Fitting a minibinder to a Bacillaceae aminoglycoside adenylyltransferase domain

A surface that mixes oily side chains, charges and exposed backbone poses a chemical problem: a binder must cover the nonpolar parts while finding partners for the polar groups it takes out of water. The site here, formed by helices and loops of an aminoglycoside adenylyltransferase domain-containing protein from Bacillaceae, is such a surface. The binder is a helical miniprotein of 81 residues.

Target sequence: MLGPDITERPMNISSQHLTSYVLENMNSYWAGRINTLENSIENIKKLPTNEIEEEIEWTVLGLLRQFYTLKELSITSKAGAGEYGLLNLPEEWHDIINEALNIRKKTMDRVFNSDEHRVHEALNFSKYLIQYCNRIQHND

Starting binder sequence: MDRKKVDELLEKIDKAIAAPVLDSEKIEALMIELSDELPKGSEPRFVAIMIFYGVSQGKFDKEALKEAINFLKELIDEASQ

Here is the predicted structure of the unmutated complex.
Amino acid sequence: MLGPDITERPMNISSQHLTSYVLENMNSYWAGRINTLENSIENIKKLPTNEIEEEIEWTVLGLLRQFYTLKELSITSKAGAGEYGLLNLPEEWHDIINEALNIRKKTMDRVFNSDEHRVHEALNFSKYLIQYCNRIQHND
Amino acid sequence: MDRKKVDELLEKIDKAIAAPVLDSEKIEALMIELSDELPKGSEPRFVAIMIFYGVSQGKFDKEALKEAINFLKELIDEASQ
């Protein structure tokens, strides 16, 4: 809820409200997108490369922005979120993060040799990141 | 906070919302700048970040976004008292 309730605002918006908002968003909006993508993977393999690239950029960097907000209580650009991921997440995910950054920069460099591999890696990363963020927020 | 700059950003946001088509990328960029101008750890900054994510994810029609920005303006006014 972004506005005041029906009565006067009885509560102050705290950092815990922000982190709960972001985590709920990851568990609803992002989890829903990931589930849809996974259930339609065979149709996605038939899309033009540019449409596949747009989805990878949106999903990978969008989730990384939310990870940044959970950790830093701020927002950053998509490029900044990608760089943050390279500094703060396990090395096994750096290839898909760099793939998303390359797509955003329009460098045409590819880390993965097929669009199918890119999509599967984006799905695996997205599931990992949502799960990881749930774990770190449950610590309190 | 630099209240002149905050007011200028809010005016730009109002104009962007009033445009015939919502340009979410433009509003997102303005919301990032606005959140950076609001004091760290403050209620208006956290609300600005929440509005940013709502815009980014297409959760607002124009009227809902106007209401959210008006709420943020009230918080900013309270914080600068």
């Amino acid at each position: 809820m972004l506005g005041p309730d029906i009565t006067e605002r009885p509560m102050n918006i705290s950092s815990q409200h922000l982190t709960s908002y972001v985590l709920e968003n990851m568990n609803s909006y992002w989890a829903g997108r990931i589930n849809t993508l996974e259930n339609s993977i065979e149709n996605i393999k038939k899309l033009p490369t540019n449409e596949i690239e747009e989805e990878i950029e949106w999903t990978v960097l969008g989730l990384l922005r939310q990870f940044y907000t959970l950790k830093e209580l701020s927002i950053t650009s998509k490029a900044g979120a990608g760089e943050y991921g390279l500094l703060n997440l396990p090395e096994e995910w750096h290839d898909i993060i760099n793939e998303a950054l390359n797509i955003r920069k329009k460098t045409m460099d590819r880390v993965f040799n097929s669009d199918e591999h890119r999509v599967h890696e984006a799905l695996n990363f997205s599931k990992y990141l949502i799960q990881y963020c749930n774990r770190i927020q449950h610590n309190d | 906070m630099d209240r002149k700059k905050v007011d200028e950003l809010l005016e730009k946001i109002d104009k962007a919302i009033a445009a015939p088509v919502l340009d979410s990328e433009k509003i997102e960029a303005l919301m990032i700048e606005l959140s950076d101008e609001l004091p760290k750890g403050s209620e208006p900054r956290f609300v600005a970040i929440m509005i940013f994510y709502g815009v980014s994810q297409g959760k607002f029609d124009k009227e809902a976004l106007k209401e959210a920005i008006n709420f943020l303006k009230e918080l900013i006014d309270e914080a600068s008292q």

All structures and binding effects described here are computed, and none is measured. Mutations are always in the binder. Each variant is made from, and compared with, the best design so far, called the baseline.

1. Binder Phe71, in helix 4, rests against target Pro4 and Arg9. In your opinion, does F71E push affinity up or down? Result: Sharply down, in the prediction. The binder adopts a different pose, with Glu71 against target Trp58 and salt-bridged to Arg65. Trading a ring for a charge may disfavor the original arrangement, and a new salt bridge need not mean a better interface. The starting design remains the baseline.

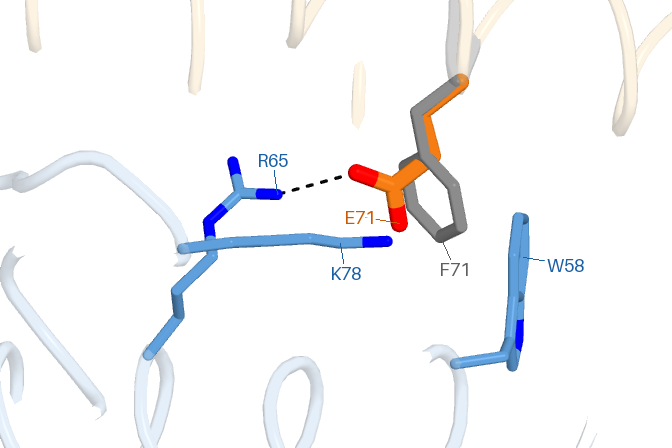
F71E near target Trp58, Arg65 and Lys78, with the old binder laid onto the new pose, the old side chain gray, the new one orange and target residues blue. These views use one predicted model apiece and draw its polar contacts as dashes; the discussion ignores those that don't recur across predictions.

2. Binder Ser56, in helix 3, only grazes target Trp58 and Arg65. What would you expect from S56I? Result: Expect roughly unchanged binding. Isoleucine brushes the same residues just as lightly, so its extra bulk apparently finds little to cover. The baseline keeps serine.

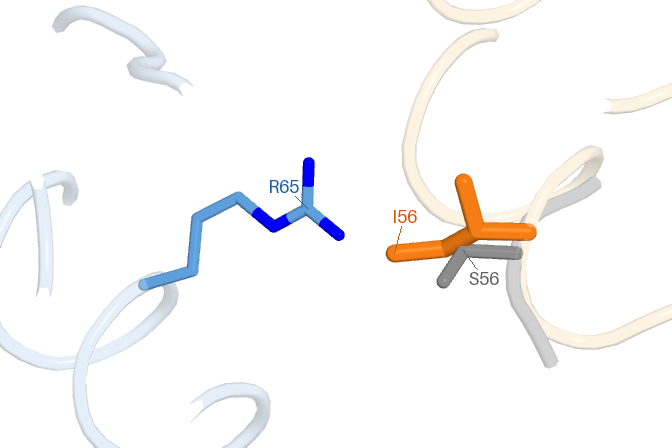
S56I beside target Arg65.

3. Binder Glu78, in helix 4, forms a salt bridge with target Arg9. What is your call on E78D: keep, cut or indifferent? Result: Indifferent; predicted binding is flat, and glutamate stays. The shorter aspartate hardly reaches the arginine and loses the bridge, which suggests that this pairing contributes little.

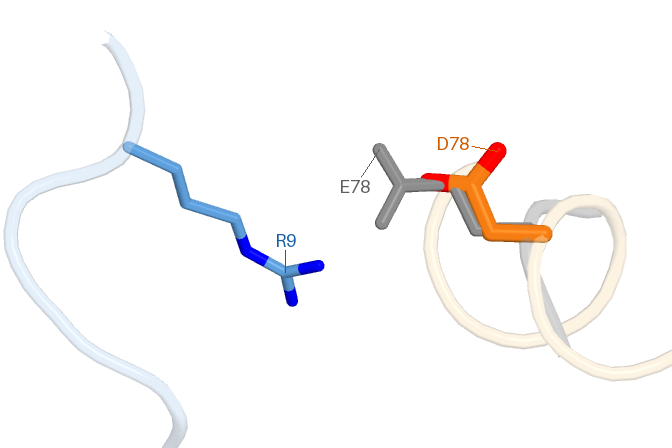
E78D beside target Arg9.

4. Binder Ser35, in helix 2, lies against target Ile75. Does S35W move affinity up or down? Result: Down, as modelled, so it is dropped. Tryptophan touches target Ser74 as well as Ile75, but binder Arg45 loses its hydrogen bond to that serine, and binder Met50 leaves target Ile13. The large ring probably crowds its neighbors.

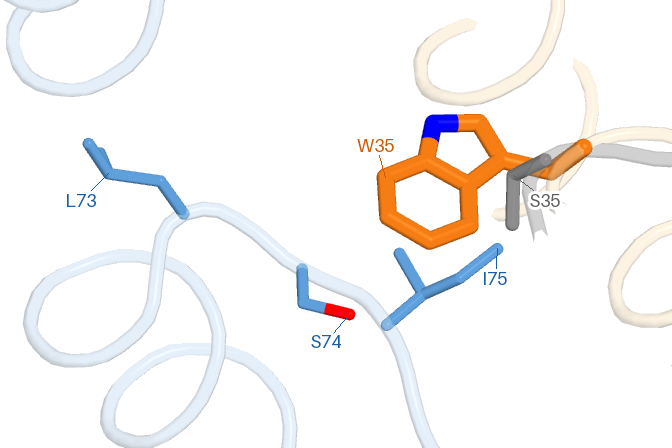
S35W with target Leu73, Ser74 and Ile75.

5. Binder Phe46, in helix 3, covers target Ile13, Ser14, Ser15 and Leu18. What would you expect if F46N were applied? Result: Expect stronger binding, probably. Asparagine hydrogen-bonds to the backbone of target Ile13 and Ser14 while still touching Leu18. An amide plausibly suits this loop because it satisfies backbone groups that a phenyl ring can only cover. Elsewhere, binder Ile32 reaches target Thr76, binder Lys40 bonds to the backbone of target Glu72, and binder Gln57 bonds to target Gln66, although binder Met50 loses a backbone hydrogen bond to target Tyr21. This variant becomes the baseline.

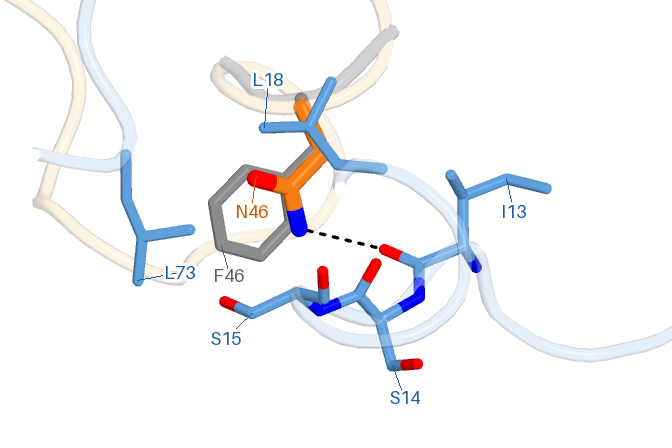
F46N with target Ile13, Ser14, Ser15 and Leu18.

6. In this baseline, binder Phe71 leans on target Arg9, while binder Glu78 has no lasting partner. Keep, cut or indifferent for F71L with E78P? Result: Indifferent; computed binding is level, and neither is adopted. Leu71 skims target Ile6, and Pro78 stays out of contact. Proline often disrupts helices, but may be tolerated this near the chain's end.

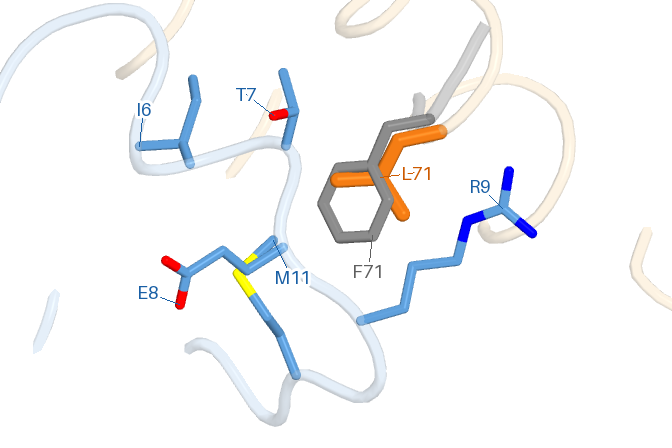
F71L with target Ile6, Thr7, Glu8 and Arg9.

7. Binder Glu43, in helix 3, salt-bridges to target Arg9, lies against Asn12 and Ile13, and hydrogen-bonds to the Ile13 backbone. Which way does E43F push affinity? Result: Far down, by prediction, and it is rejected. Phenylalanine merely grazes target Ser14. Binder Asn46 loses its bond to the target Ile13 backbone, and binder Val47 also parts from that residue. The carboxylate seems to anchor this loop in a way a nonpolar ring cannot.

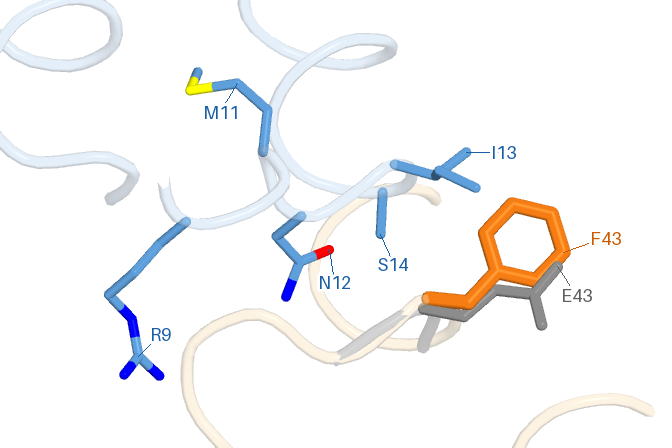
E43F with target Arg9, Asn12, Ile13 and Ser14.

8. Binder Gln57, in helix 3, hydrogen-bonds to target Asn25 and Gln66 and touches Tyr29, while binder Glu43 holds target Arg9, Asn12 and Ile13. What would you expect from E43F with Q57V? Result: Expect much weaker binding. Phe43 now rests on target Asn12 and Ile13, and Val57 on Tyr29, but their polar links are gone, and binder Met50 leaves target Leu18. Gains elsewhere, including a salt bridge from binder Glu25 to target Arg104, apparently cannot compensate. E43F alone is already very costly, so the share due to Q57V is unclear. Both are dropped.

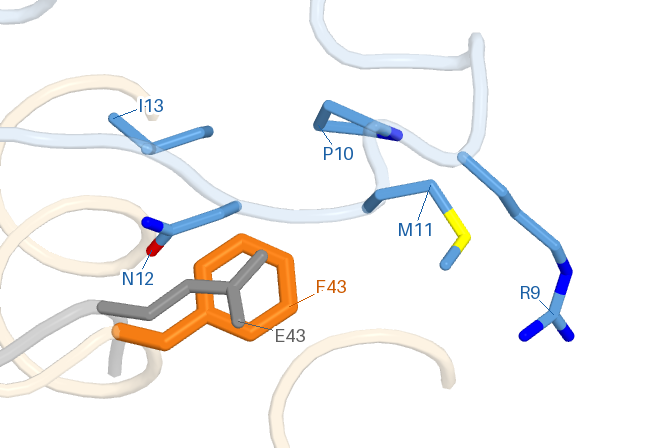
E43F with target Arg9, Pro10, Asn12 and Ile13.

9. E43D shortens the binder side chain that meets target Arg9, Asn12 and Ile13, preserving its charge. Keep, cut or indifferent? Result: Cut; predicted binding worsens. Aspartate still touches target Ile13 and bonds to its backbone, but loses Arg9 and Asn12. Reach therefore seems to matter here along with charge.

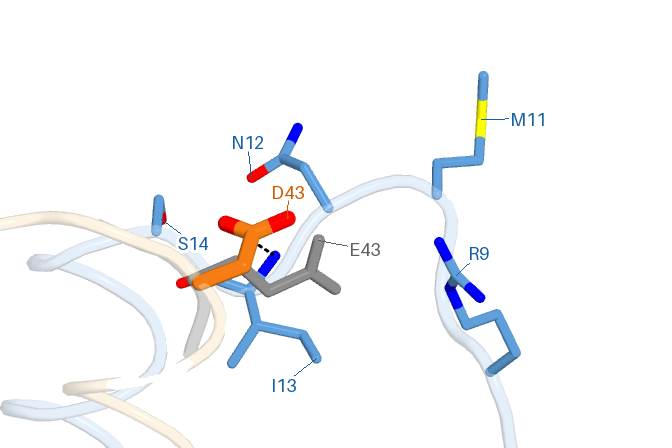
E43D with target Arg9, Asn12 and Ile13.

10. Binder Glu28, in helix 2, pairs with target Arg65, whereas binder Glu78 has no stable contact. Do E28H and E78K together send affinity up or down? Result: Down, in the calculation, and both are discarded. Neither new side chain engages the target. Binder Ile32 leaves target Thr76, while binder Phe71 gains target Ile6. The lost salt bridge is the likeliest cause, though neither mutation is tested alone.

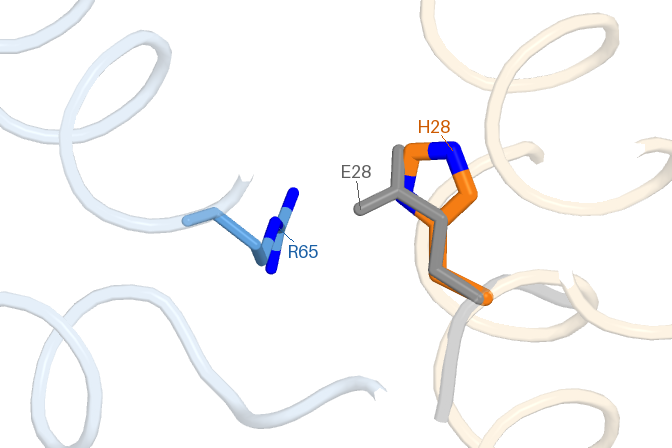
E28H beside target Arg65.

11. Binder Val47, in helix 3, touches target Ile13, and binder Phe71 touches target Arg9. What would you expect from V47T with F71V? Result: Expect about the same binding. Thr47 only brushes target Ile6 and Ile13, while Val71 meets Thr7 and Arg9. Binder Met50 loses target His17, but binder Asn46, Ile51 and Glu67 gain contacts with target Ile13, Ile6 and Thr7, respectively. These shifts may cancel, and the baseline stands.

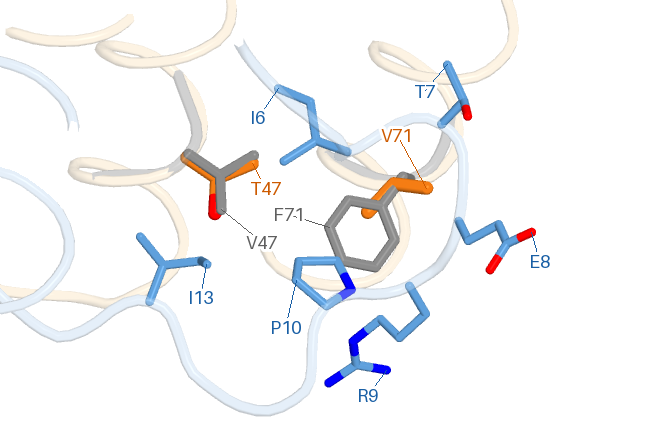
F71V and V47T with target Ile6, Thr7, Arg9 and Ile13.

12. F71Y adds a hydroxyl to the binder ring lying against target Arg9. What is your call? Result: Indifferent; modelled binding is flat, so phenylalanine stays. Tyrosine settles against target Thr7 instead, suggesting that the exact partner of this position matters little.

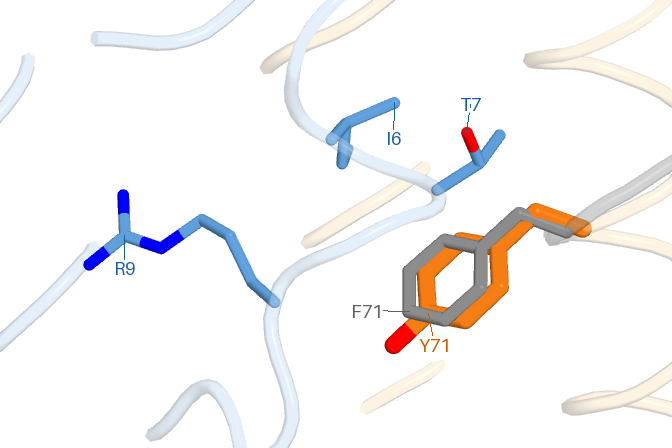
F71Y with target Ile6, Thr7 and Arg9.

13. Binder Ser56 skims target Trp58 and Arg65, and binder Leu75, in helix 4, makes no persistent contact. Do S56Y and L75I raise or lower affinity? Result: They lower predicted affinity and are dropped. Tyr56 reaches target Trp30, Trp58, Gly62 and Lys78, and binder Phe71 gains target Ile6, while the binder's Ile75 stays clear. However, binder Glu28 loses its bridge to target Arg65, and binder Ile32 leaves target Thr76. The ring may displace more than it adds, though an effect of L75I cannot be excluded.

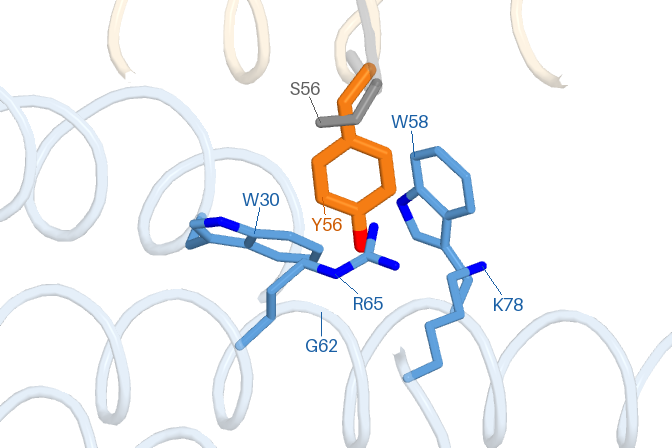
S56Y with target Trp30, Trp58, Gly62, Arg65 and Lys78.

14. Binder Met50, in helix 3, spreads across target Ile13, His17, Leu18 and Tyr21, while binder Ser56 lightly meets target Trp58 and Arg65. What would you expect from M50I with S56A? Result: Expect tighter binding, probably. Ile50 touches only target Leu18 and Tyr21, Ala56 keeps serine's faint contacts, and binder Asn46 settles against target Ile13. The contacts alone do not explain the gain. Isoleucine has less flexibility to lose and alanine favors helices, but neither can be credited separately. Both join F46N in the baseline.

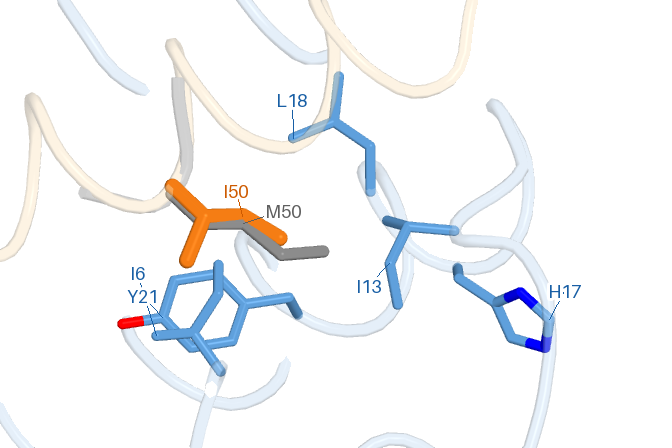
M50I with target Ile13, His17, Leu18 and Tyr21.

15. In the binder loop after helix 3, Gly58 has no regular partner and Lys59 grazes target Tyr21 and Asn25. Keep, cut or indifferent for G58E with K59A? Result: Indifferent; predicted binding holds steady, and neither is carried forward. Glu58 lies against target Trp58, while Ala59 is out of contact. This exchange at the rim seems to be worth little overall.

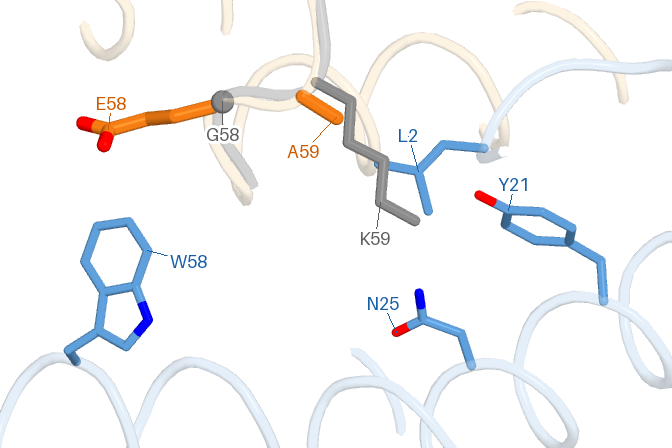
G58E and K59A with target Tyr21, Asn25 and Trp58.

16. Binder Tyr53, in helix 3, nestles among target Val22, Arg65, Gln66, Thr69 and Ile75, hydrogen-bonding to Thr69 and the backbone of Arg65 and Gln66. Does Y53H push affinity up or down? Result: Neither direction, the prediction suggests. Histidine still touches target Arg65, Gln66 and Ile75 and bonds to Thr69. The backbone bonds disappear, as do bonds from binder Lys40 and Gln57 to target Glu72 and Gln66, respectively. The contacts do not explain why these losses cost so little. Tyrosine stays.

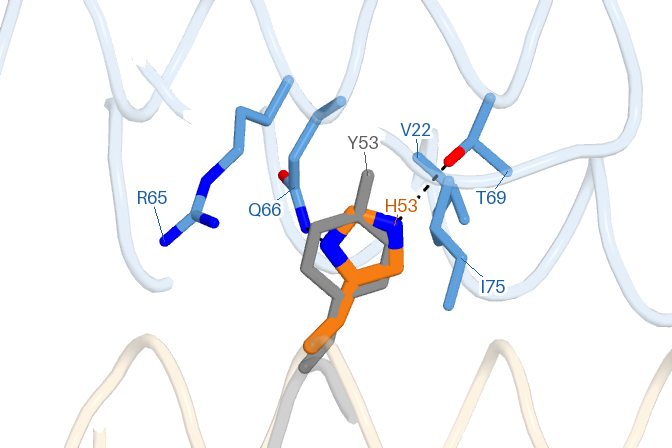
Y53H with target Val22, Arg65, Gln66, Thr69 and Ile75.

17. Binder Gln57 bonds to target Asn25 and Gln66 and rests on Tyr29. What would you expect from Q57A? Result: Expect weaker binding, likely. Alanine reaches none of these partners, and new contacts from binder Ile32 to target Ser77 and binder Phe60 to target Gly3 and Pro4 do not appear to compensate. The long polar side chain seems useful, and the baseline retains it.

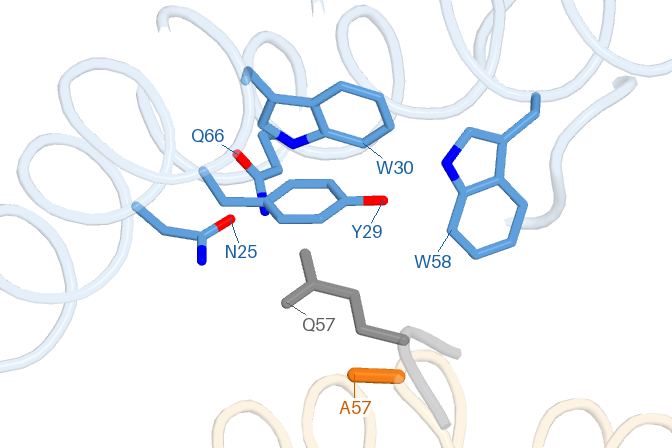
Q57A with target Asn25, Tyr29 and Gln66.

18. Binder Tyr53 bonds to target Thr69 and the Arg65 and Gln66 backbone, and binder Gln57 to target Asn25 and Gln66. What is your call on Y53W with Q57M? Result: Cut; computed binding worsens. Trp53 keeps the same contacts as histidine does there. Met57 touches target Tyr29 and Trp30 without hydrogen bonding, and binder Asn46 leaves target Leu18. Losing the glutamine amide is a plausible cause, but tryptophan's bulk may contribute.

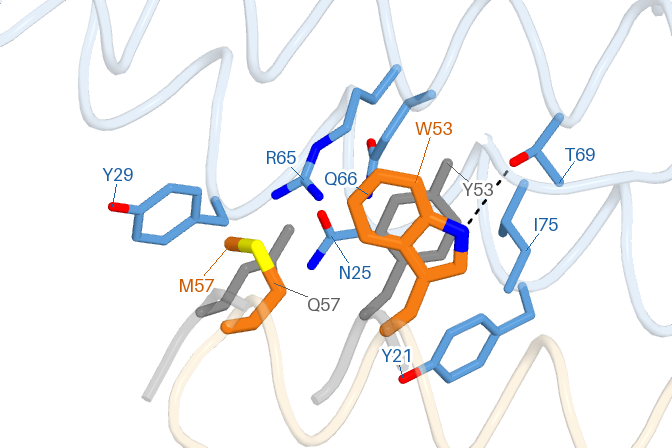
Y53W and Q57M with target Asn25, Tyr29, Arg65, Gln66 and Thr69.

19. Binder Arg45, in helix 3, hydrogen-bonds to target Ser74. In your view, does R45V move affinity up or down? Result: Neither, as modelled, so arginine stays. Valine makes no lasting contact, while binder Ile32 gains target Ser77. The lost bond may be worth little because water can replace it.

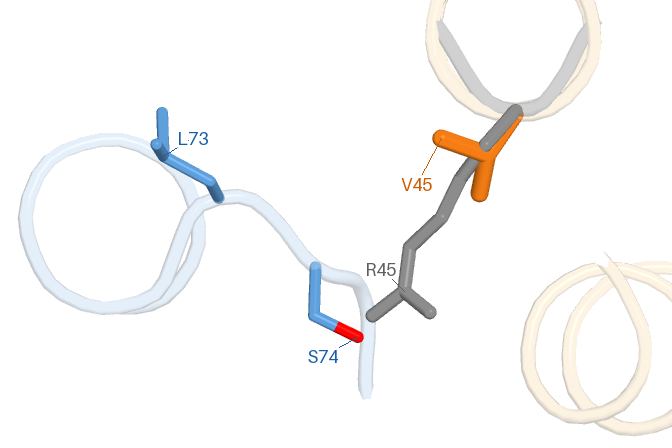
R45V with target Leu73 and Ser74.

The best design overall carries F46N, M50I and S56A. It is predicted to bind far better than the starting design, with a confidently modelled interface.

Final binder sequence: MDRKKVDELLEKIDKAIAAPVLDSEKIEALMIELSDELPKGSEPRNVAIIIFYGVAQGKFDKEALKEAINFLKELIDEASQ

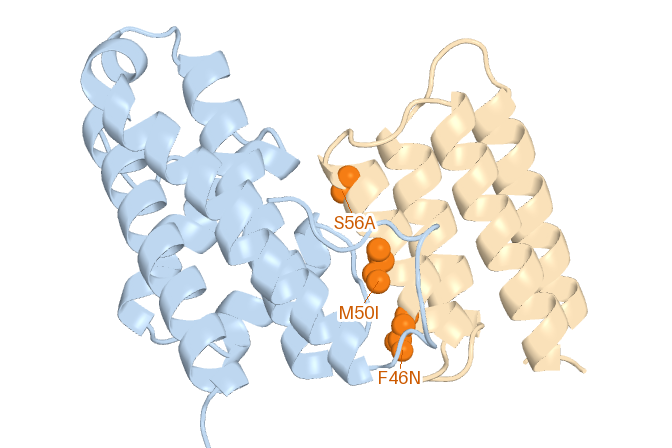
The whole final complex, with the target pale blue, the binder pale orange and the side chains changed by F46N, M50I and S56A as orange spheres.

The predictions favor a binder whose helix 3 carries the interface, with polar side chains flanking a nonpolar middle. At one end, position 43 favors glutamate, long enough to reach both target Arg9 and the Ile13 backbone, and position 46 favors a small amide that bonds to the same loop. At the other, position 57 favors glutamine facing target Asn25 and Gln66.

Between them, binder Val47, Ile49, Ile50 and Phe52 cover target Ile13, Leu18, Tyr21 and Ile75, and position 53 accepts a polar ring, tyrosine or histidine, that bonds to target Thr69. Isoleucine at 50 and alanine at 56 are favored as a pair. From helix 2, binder Ile32 adds packing and Glu28 pairs with target Arg65, a bridge that seems worth preserving, although the evidence comes from double mutations.

The predictions argue against shortening Glu43 or making it aromatic, stripping the amide from position 57, and placing tryptophan at 35 or glutamate at 71. Tyrosine at 56 is also suspect. Binder positions 45, 58, 59 and 78 look more forgiving, as does 71 with the uncharged replacements tried. On this surface, predicted binding depends more on matching each polar group with a suitable partner than on adding bulk.